Scientist: The target is a cob(I)yrinic acid a,c-diamide adenosyltransferase from Eubacteriales, and the binder is a nanobody.

Target sequence: MNKGMIHIYCGNGKGKTTAAVGLCARFAGSGKNALFAYFLKGQNSSEIPSLQKLGVTIIKPVQPKKFIPYMNEWELAECKQAQRLCIREITDLLKTGEYGMLVLDEILDAVSLNIIEETDVLSIIKNYPDTEVVLTGRNPSPALADIADYISRIEPVRHPYEKGISARLGIEY

Starting nanobody: QVQLQESGGGLVQAGGSLRLSCAVSGIFDEINFMYWYRQAPGKQRELVAIIGITDSTDYADSAKGRFTISRDNTKNTVYLQMDNLKPEDTAVYYCNAHTVFDGYWGQGTQVTVSS

Backbone model:
Amino acid sequence: MNKGMIHIYCGNGKGKTTAAVGLCARFAGSGKNALFAYFLKGQNSSEIPSLQKLGVTIIKPVQPKKFIPYMNEWELAECKQAQRLCIREITDLLKTGEYGMLVLDEILDAVSLNIIEETDVLSIIKNYPDTEVVLTGRNPSPALADIADYISRIEPVRHPYEKGISARLGIEY
Amino acid sequence: QVQLQESGGGLVQAGGSLRLSCAVSGIFDEINFMYWYRQAPGKQRELVAIIGITDSTDYADSAKGRFTISRDNTKNTVYLQMDNLKPEDTAVYYCNAHTVFDGYWGQGTQVTVSS
């Protein structure tokens, strides 16, 4: 069978998750199964019901409502345990051989913040070479960048936040 | 609606065992992760155990080797088997379930371990 390719959507601009969702929807539309895992996602995202209607399997571990720099030691340990279990859940599902695509949303930030070990991500890629893998976040590590087949960087040119407009349902979340 | 009901708490002597149950009413198959938490008086609520949709588990260090989380999908119930109980395990134990959209809490069950 053909080798799956590695995609990175990175940068500081809006659209990284949206691009991954769009690619996932296209892949699901081809009649193949996709697994979409969220990392570091504290609030619900409006694309999840749409992905579920497409038959996409969703994994979203719980995260405290705080940003990581504001977590105490207990909250941080809890966050790490939940995100780490998510990696094992992904591996268990990939072992079934049912999934042709894996999306790891915000995984690059989870790696850079030491919530997820880089070696765990690299091991998934190595052990499931026929699976299309999509990574999102701000900045890839050198090792992840080196193995990627596609790297797309999204940068903000203009954003309504500069005018005091907050995130909006169905648009940012 | 997802509703969670804990049971199985009580008073037990140190070294004893208890099995907590969390019965889930509603759409059990939409639950992504199930958790047991505990909160002792005057302390912060802490995670004890996690079970995911593939029955993979993880534990807080204080629970490893003594506590076992498990699930029975035919009864829509999650369990916490607690062995070799210590006075430090005295707390209200809560089950917590998350779909991809929402989290749900039970009312809690008291566990008291006497020395």
């Amino acid at each position: 069978m053909n080798k799956g390719m590695i995609h990175i959507y990175c940068g500081n601009g809006k659209g990284k998750t949206t691009a991954a969702v769009g690619l996932c929807a296209r892949f699901a539309g081809s009649g193949k199964n996709a697994l979409f895992a969220y990392f570091l996602k504290g609030q619900n995202s409006s694309e999840i019901p749409s992905l579920q209607k497409l038959g996409v399997t969703i994994i979203k571990p719980v995260q405290p409502k705080k940003f990581i720099p504001y977590m105490n030691e207990w909250e941080l340990a809890e966050c790490k345990q939940a995100q780490r279990l998510c990696i094992r859940e992904i591996t268990d599902l990939l072992k079934t051989g049912e999934y042709g695509m894996l999306v790891l949303d915000e995984i690059l930030d989870a790696v850079s913040l030491n919530i997820i070990e880089e070696t765990d991500v690299l091991s998934i890629i190595k052990n499931y070479p026929d699976t299309e893998v999509v990574l999102t976040g701000r900045n890839p590590s050198p090792a992840l960048a080196d193995i990627a087949d596609y790297i797309s960087r999204i940068e903000p040119v203009r954003h309504p936040y500069e005018k005091g407009i907050s995130a909006r349902l169905g648009i940012e979340y | 609606q997802v509703q969670l009901q804990e049971s199985g708490g009580g008073l037990v002597q140190a070294g004893g065992s208890l099995r907590l149950s969390c019965a889930v009413s509603g759409i059990f198959d939409e639950i992504n992760f199930m958790y047991w938490y505990r909160q002792a008086p005057g302390k912060q609520r802490e995670l004890v155990a996690i079970i995911g949709i593939t029955d993979s588990t993880d534990y807080a260090d204080s629970a490893k080797g003594r506590f076992t989380i498990s699930r029975d999908n035919t009864k829509n119930t999650v369990y916490l088997q607690m062995d070799n109980l210590k006075p430090e395990d005295t707390a209200v134990y809560y089950c917590n379930a998350h779909t991809v959209f929402d989290g749900y809490w039970g009312q809690g069950t008291q566990v008291t371990v006497s020395s």

Where is the site?

Colleague: Numbering each chain sequentially, it spans the target's helical face from Glu78 to Leu93, the stretch from Ile58 to Val62, and a patch around Ile48. Nothing here is measured; all structures and binding outcomes are computed.

Scientist: Which binds more tightly, G52N or the starting design?

Colleague: The starting design, by a wide predicted margin. The binder's CDR2 Gly52 only grazes target Leu85 and Glu89, and the variant has no reliable pose. There may be no room for a side chain.

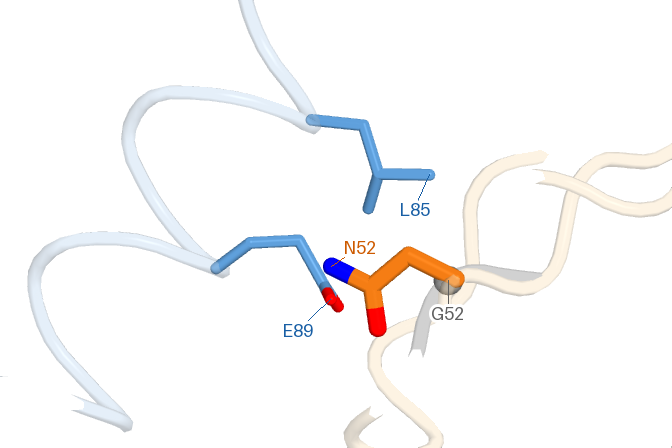
G52N overlaid on the earlier pose near Leu85 and Glu89, with the old residue gray, the new orange and target residues blue. In every panel, a dashed line is a polar contact in that particular model; the text goes by what most predictions agree on, which may be fewer bonds.

Scientist: Does binding survive F33L+S56A intact?

Colleague: No, it probably weakens in the model, and the pose becomes uncertain. The binder's CDR1 Phe33 lies against target Ile59, Lys60, Pro61, Leu85 and Glu89, while Ser56 in CDR2 hydrogen-bonds to target Asp92. Losing either ring or hydroxyl could matter.

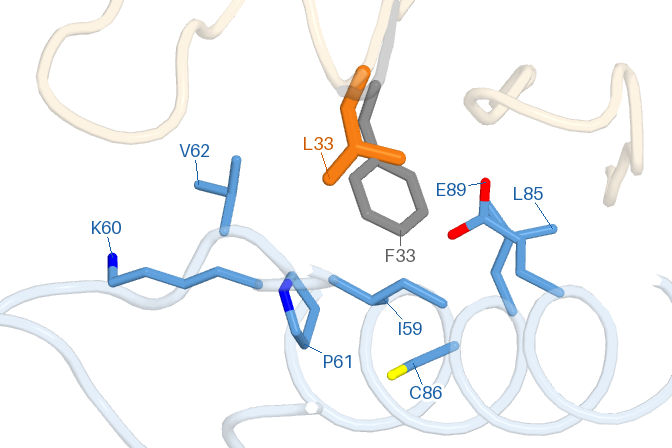
F33L near target Ile59, Pro61 and Leu85.

Scientist: How do you rate N32L+V100A?

Colleague: Very harmful, by prediction, with no dependable pose. The binder's Asn32 in CDR1 hydrogen-bonds to the target backbone at Ile58 and Lys60, which leucine's side chain cannot do. Its CDR3 Val100 rests on target Ile48 and Ile58. This step cannot separate the substitutions.

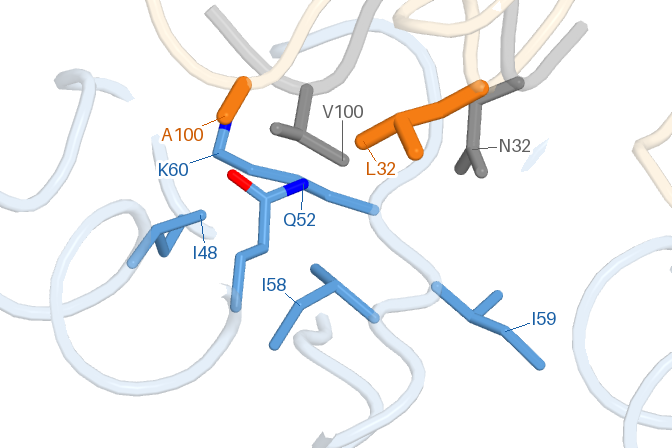
V100A and N32L near target Ile48, Ile58 and Lys60.

Scientist: Does I53L+F101L improve recognition?

Colleague: Yes, predicted recognition improves, making this the incumbent. The binder's Leu53 keeps its backbone bond to target Glu89. In CDR3, Leu101 keeps its backbone bond to target Asn44 and nestles against Asn44 and Ile48, where phenylalanine met Ile48 and Pro49. The fit may be snugger, but neither substitution earns the credit alone.

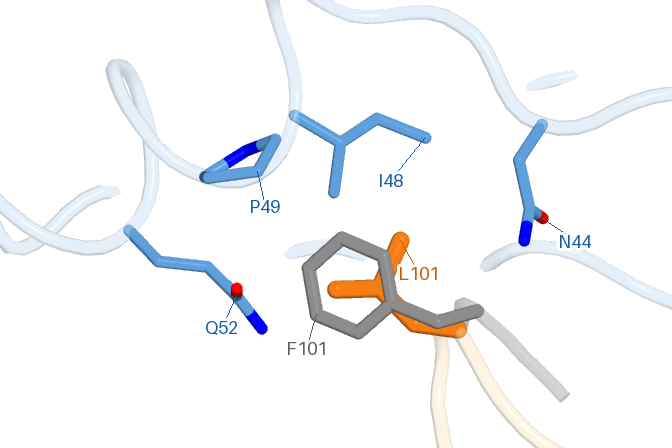
F101L near target Asn44, Ile48 and Pro49.

Scientist: Which binds more tightly, T54K+T57Y or the incumbent?

Colleague: The incumbent, by far, in the prediction. Both CDR2 positions keep their backbone bonds, but Lys54 loses threonine's side-chain hydrogen bonds to target Glu89 and Asp92. Positive charge seems a poor replacement for that hydroxyl, though the tyrosine may contribute.

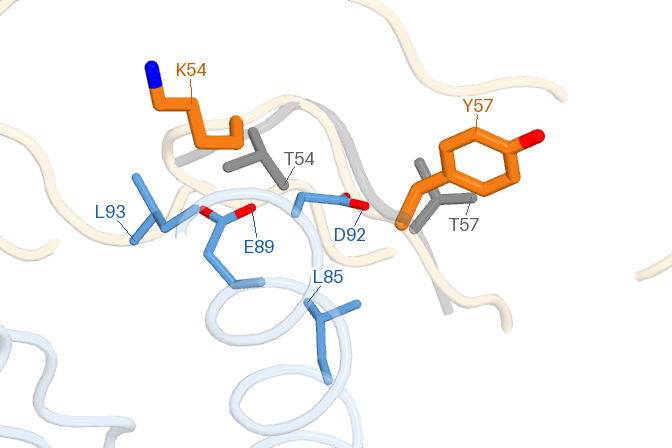
T54K and T57Y near target Leu85, Glu89 and Asp92.

Scientist: Does binding survive Y35T+T54R?

Colleague: No, it is predicted to weaken sharply, and no convincing pose emerges. The binder's Tyr35 leans on target Val62, which threonine may be too short to reach, and the hydroxyl at 54 is gone again.

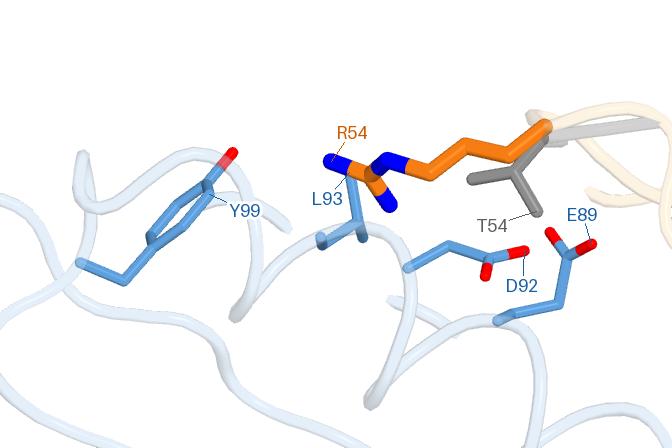
T54R overlaid on the earlier pose near target Glu89 and Asp92.

Scientist: How do you rate D58G+V100L?

Colleague: Strongly harmful in the model, with the pose unresolved. Glycine removes the binder's Asp58 salt bridge to target Arg88, and leucine could crowd target Ile48, Ile58 and Lys60, where valine sits.

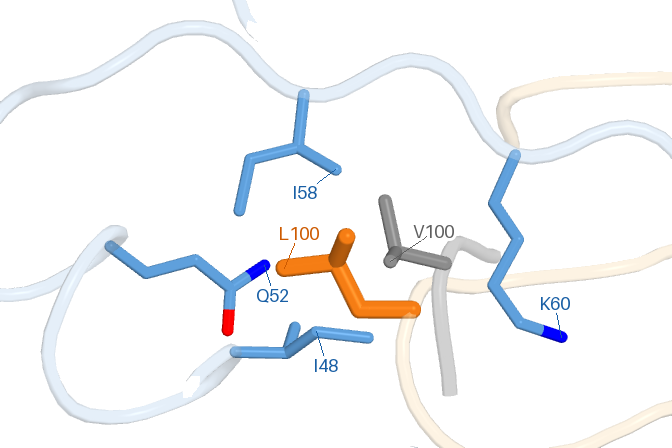
V100L overlaid on the earlier pose near target Ile48, Ile58 and Lys60.

Scientist: Does N32L alone improve recognition?

Colleague: No, computed recognition worsens greatly. Leucine merely brushes target Ile58, Ile59 and Lys60, and the hydrogen bonds to their backbone vanish. That exposed backbone apparently needs a polar partner.

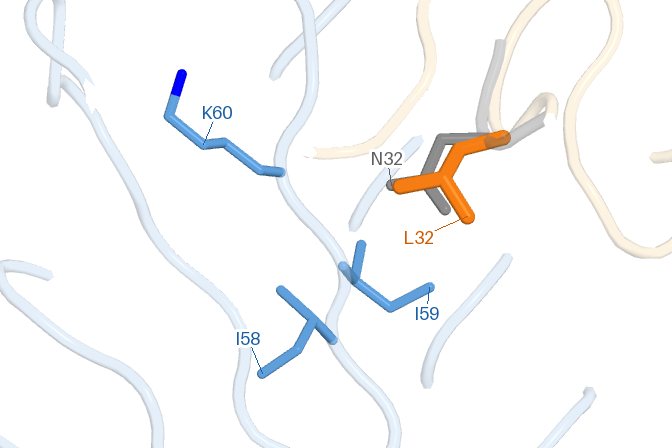
N32L near target Ile58, Ile59 and Lys60.

Scientist: Which binds more tightly, N32R+Y59Q or the incumbent?

Colleague: The incumbent is predicted far ahead; the variant has no trustworthy pose. Arginine may be too long or too charged to replace the binder's Asn32. Its Tyr59 bonds to target Gln81 through the backbone, so glutamine's effect is unclear.

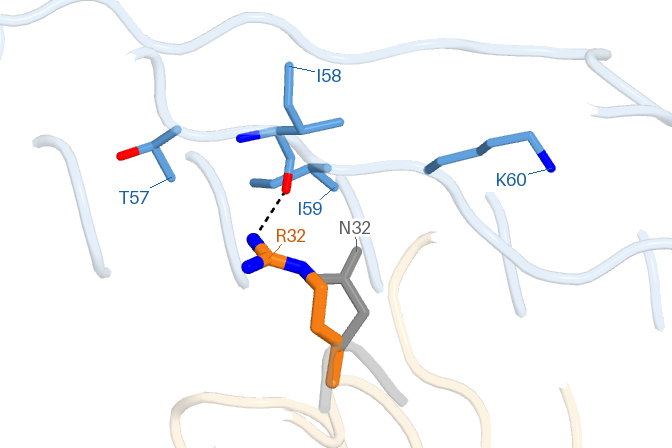
N32R near target Ile58, Ile59 and Lys60.

Scientist: Does binding survive S56N?

Colleague: Yes, and predicted binding improves greatly, so this becomes the incumbent. Serine bonded only to target Asp92. Asparagine keeps that partner, adds hydrogen bonds to target Glu89 and the Arg88 backbone, and lies against Leu85, Arg88 and Glu89. Its amide's longer reach apparently outweighs the binder's Tyr37 losing target Glu78.

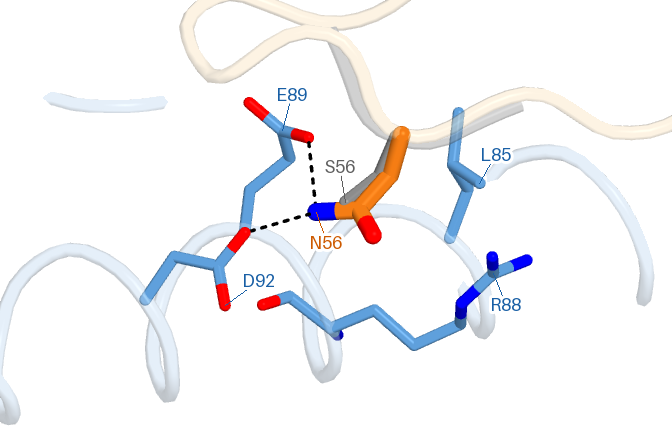
S56N among target Leu85, Arg88, Glu89 and Asp92.

Scientist: How do you rate V100A+D102G?

Colleague: Beneficial, by prediction, and it is carried forward. Alanine retains only target Ile58 among valine's partners. Glycine, replacing an aspartate without stable contacts, skims target Asn44. The binder's His98 gains a bond to the target's Lys60 backbone, so perhaps the trimmed CDR3 settles better.

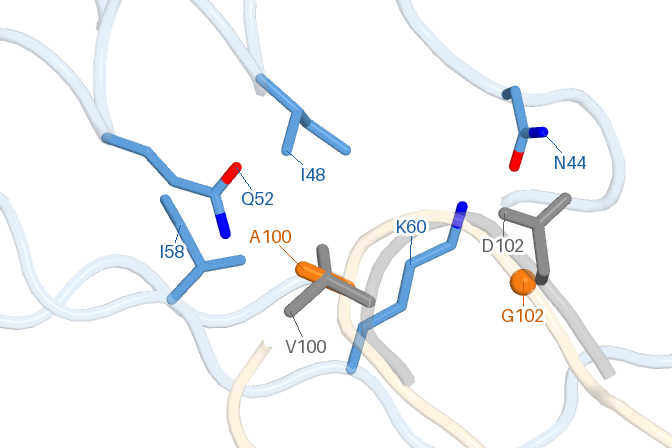
V100A and D102G near target Asn44, Ile48 and Ile58.

Scientist: Does I51W+Y59T improve recognition?

Colleague: No, modelled recognition is much worse, and the nanobody docks differently. The binder's Ile51 hardly reached target Leu85, and Tyr59 bonded to target Gln81; neither replacement holds a contact. Tryptophan's bulk may distort CDR2.

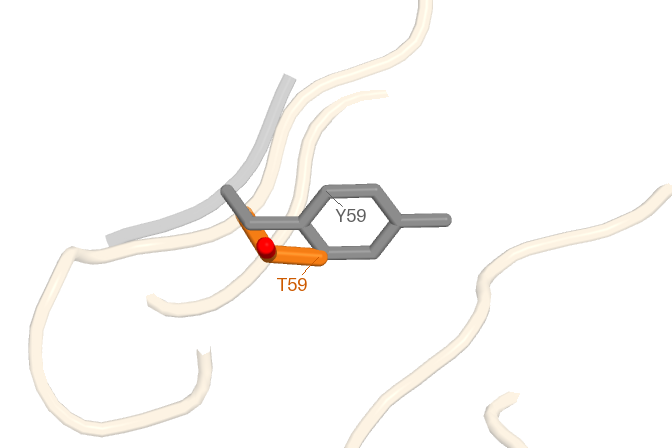
Y59T, with the old binder overlaid on the new pose and no target residue close enough to draw.

Scientist: Which binds more tightly, N56E+G102L or the incumbent?

Colleague: The incumbent, by a large computed margin, and the variant's pose is unreliable. Glutamate would replace the binder's hydrogen-bonding amide with negative charge beside acidic target Glu89 and Asp92. Leucine could also hinder CDR3.

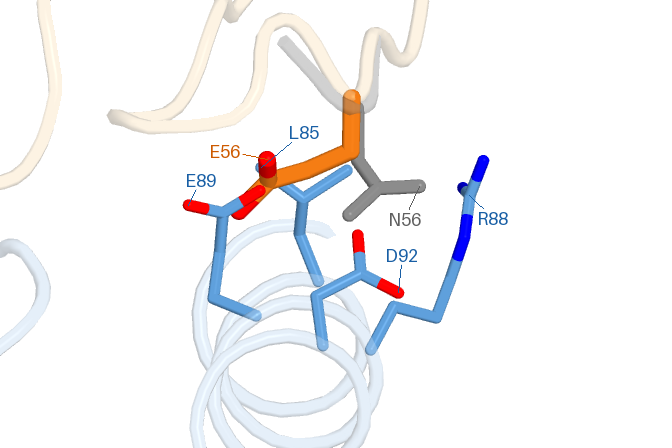
N56E overlaid on the earlier pose near target Arg88, Glu89 and Asp92.

Scientist: Does binding survive T54R+L101F?

Colleague: No, predicted binding weakens. Arginine still rests on target Glu89, Asp92 and Leu93 but lacks threonine's side-chain bonds. Phenylalanine adds contact with target Gln52 but loses the backbone bond to Asn44. Either loss could explain it.

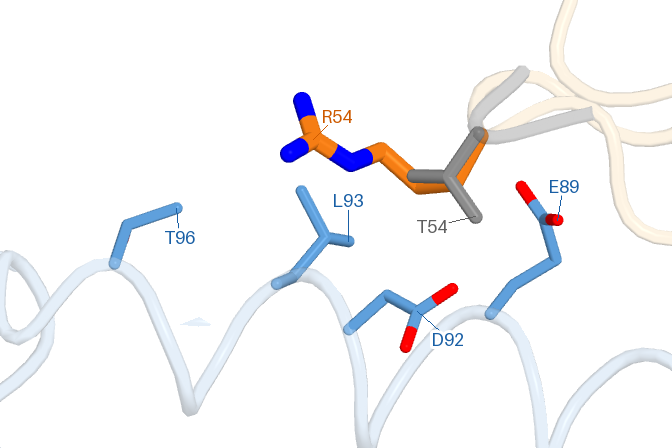
T54R near target Glu89, Asp92 and Leu93.

Scientist: How do you rate A100P?

Colleague: Neutral, most likely, in the model, so the incumbent stays. Proline touches target Ile58 as alanine does, suggesting that compact residues suit this spot.

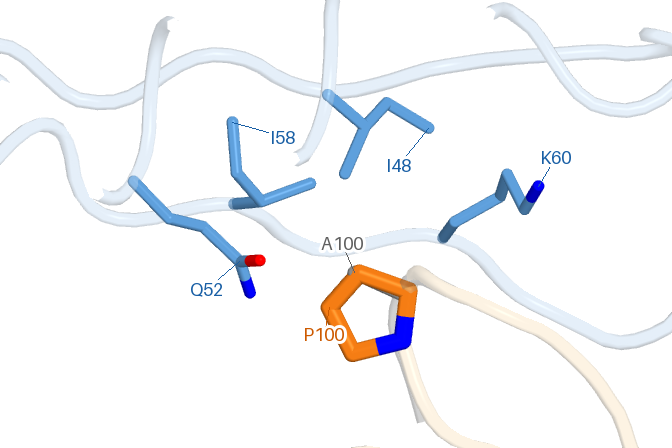
A100P near target Ile48, Ile58 and Lys60.

Scientist: Does Y35M improve recognition?

Colleague: No, predicted recognition worsens. Methionine still meets target Val62 but loses tyrosine's hydrogen bond to its backbone, and some neighbouring contacts slip. Hydrophobic contact alone seems insufficient.

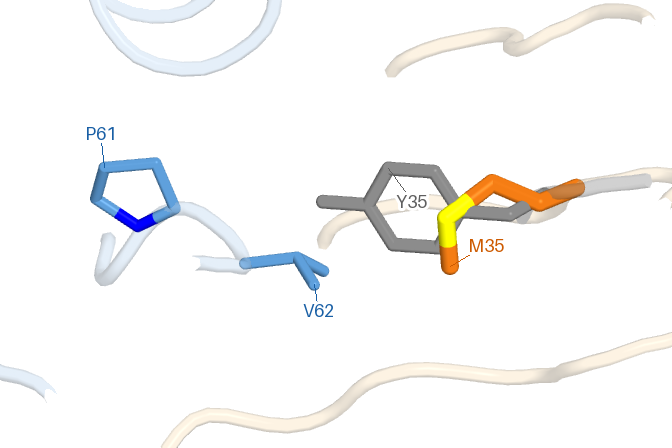
Y35M near target Pro61 and Val62.

Scientist: Which binds more tightly, N32Q+G102S or the incumbent?

Colleague: Neither; they look equivalent in the prediction, and the incumbent remains. Glutamine's amide preserves the bonds to the target backbone at Ile58 and Lys60, while serine makes no lasting contact.

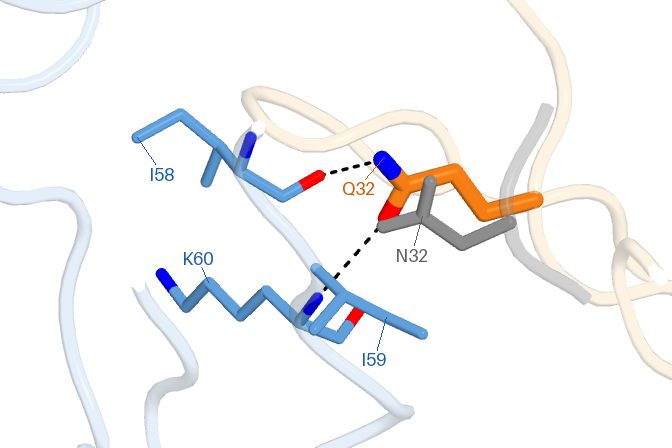
N32Q near target Ile58, Ile59 and Lys60.

Scientist: Does binding survive N32D+G102I?

Colleague: No, computed binding falls steeply, without a credible pose. Aspartate resembles asparagine in shape, but its side chain cannot donate hydrogen bonds to the target backbone. Isoleucine's bulk at 102 may share the blame.

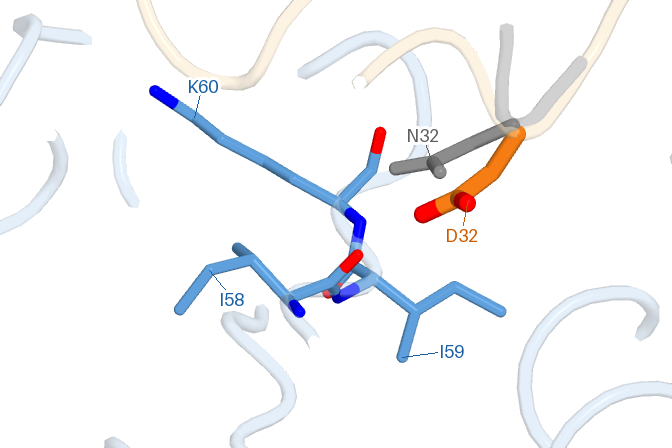
N32D overlaid on the earlier pose near target Ile58, Ile59 and Lys60.

Scientist: Which design is best overall?

Colleague: The one carrying I53L+S56N+V100A+F101L+D102G, predicted to bind far better than the start, with a confidently modelled interface.

Its sequence: QVQLQESGGGLVQAGGSLRLSCAVSGIFDEINFMYWYRQAPGKQRELVAIIGLTDNTDYADSAKGRFTISRDNTKNTVYLQMDNLKPEDTAVYYCNAHTALGGYWGQGTQVTVSS

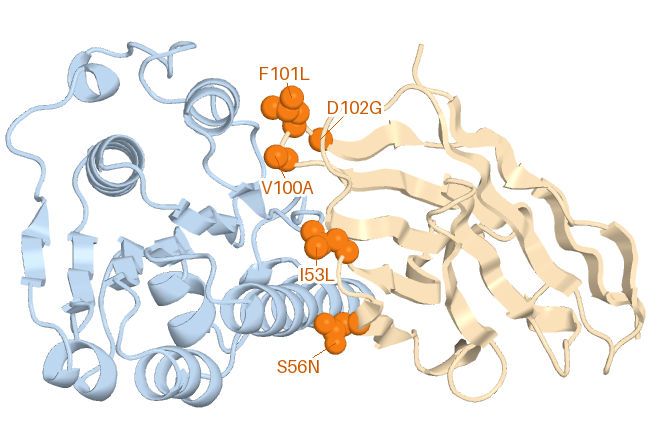
The whole final complex, target pale blue and binder pale orange, with side chains that differ from the start as orange spheres.

Scientist: So what does this target want from a binder?

Colleague: Against the target's Glu89 and Asp92, the predictions favor neutral hydrogen-bonding side chains: the binder's Asn56, the clearest single gain, and Thr54. Along the target backbone from Ile58 to Val62, they favor an amide at binder position 32 and tyrosine at 35, with Phe33 packing between that stretch and the helix. Near target Asn44, Ile48 and Ile58, they lean toward alanine or proline at binder position 100, leucine at 101, and glycine or serine at 102, though that evidence comes mostly from paired substitutions.

They favor keeping the binder's Gly52 and avoiding leucine at 32 or methionine at 35. Charge at 32, 54 or 56 and bulk at 51, 100 or 102 also look unfavorable, but appear only alongside other substitutions.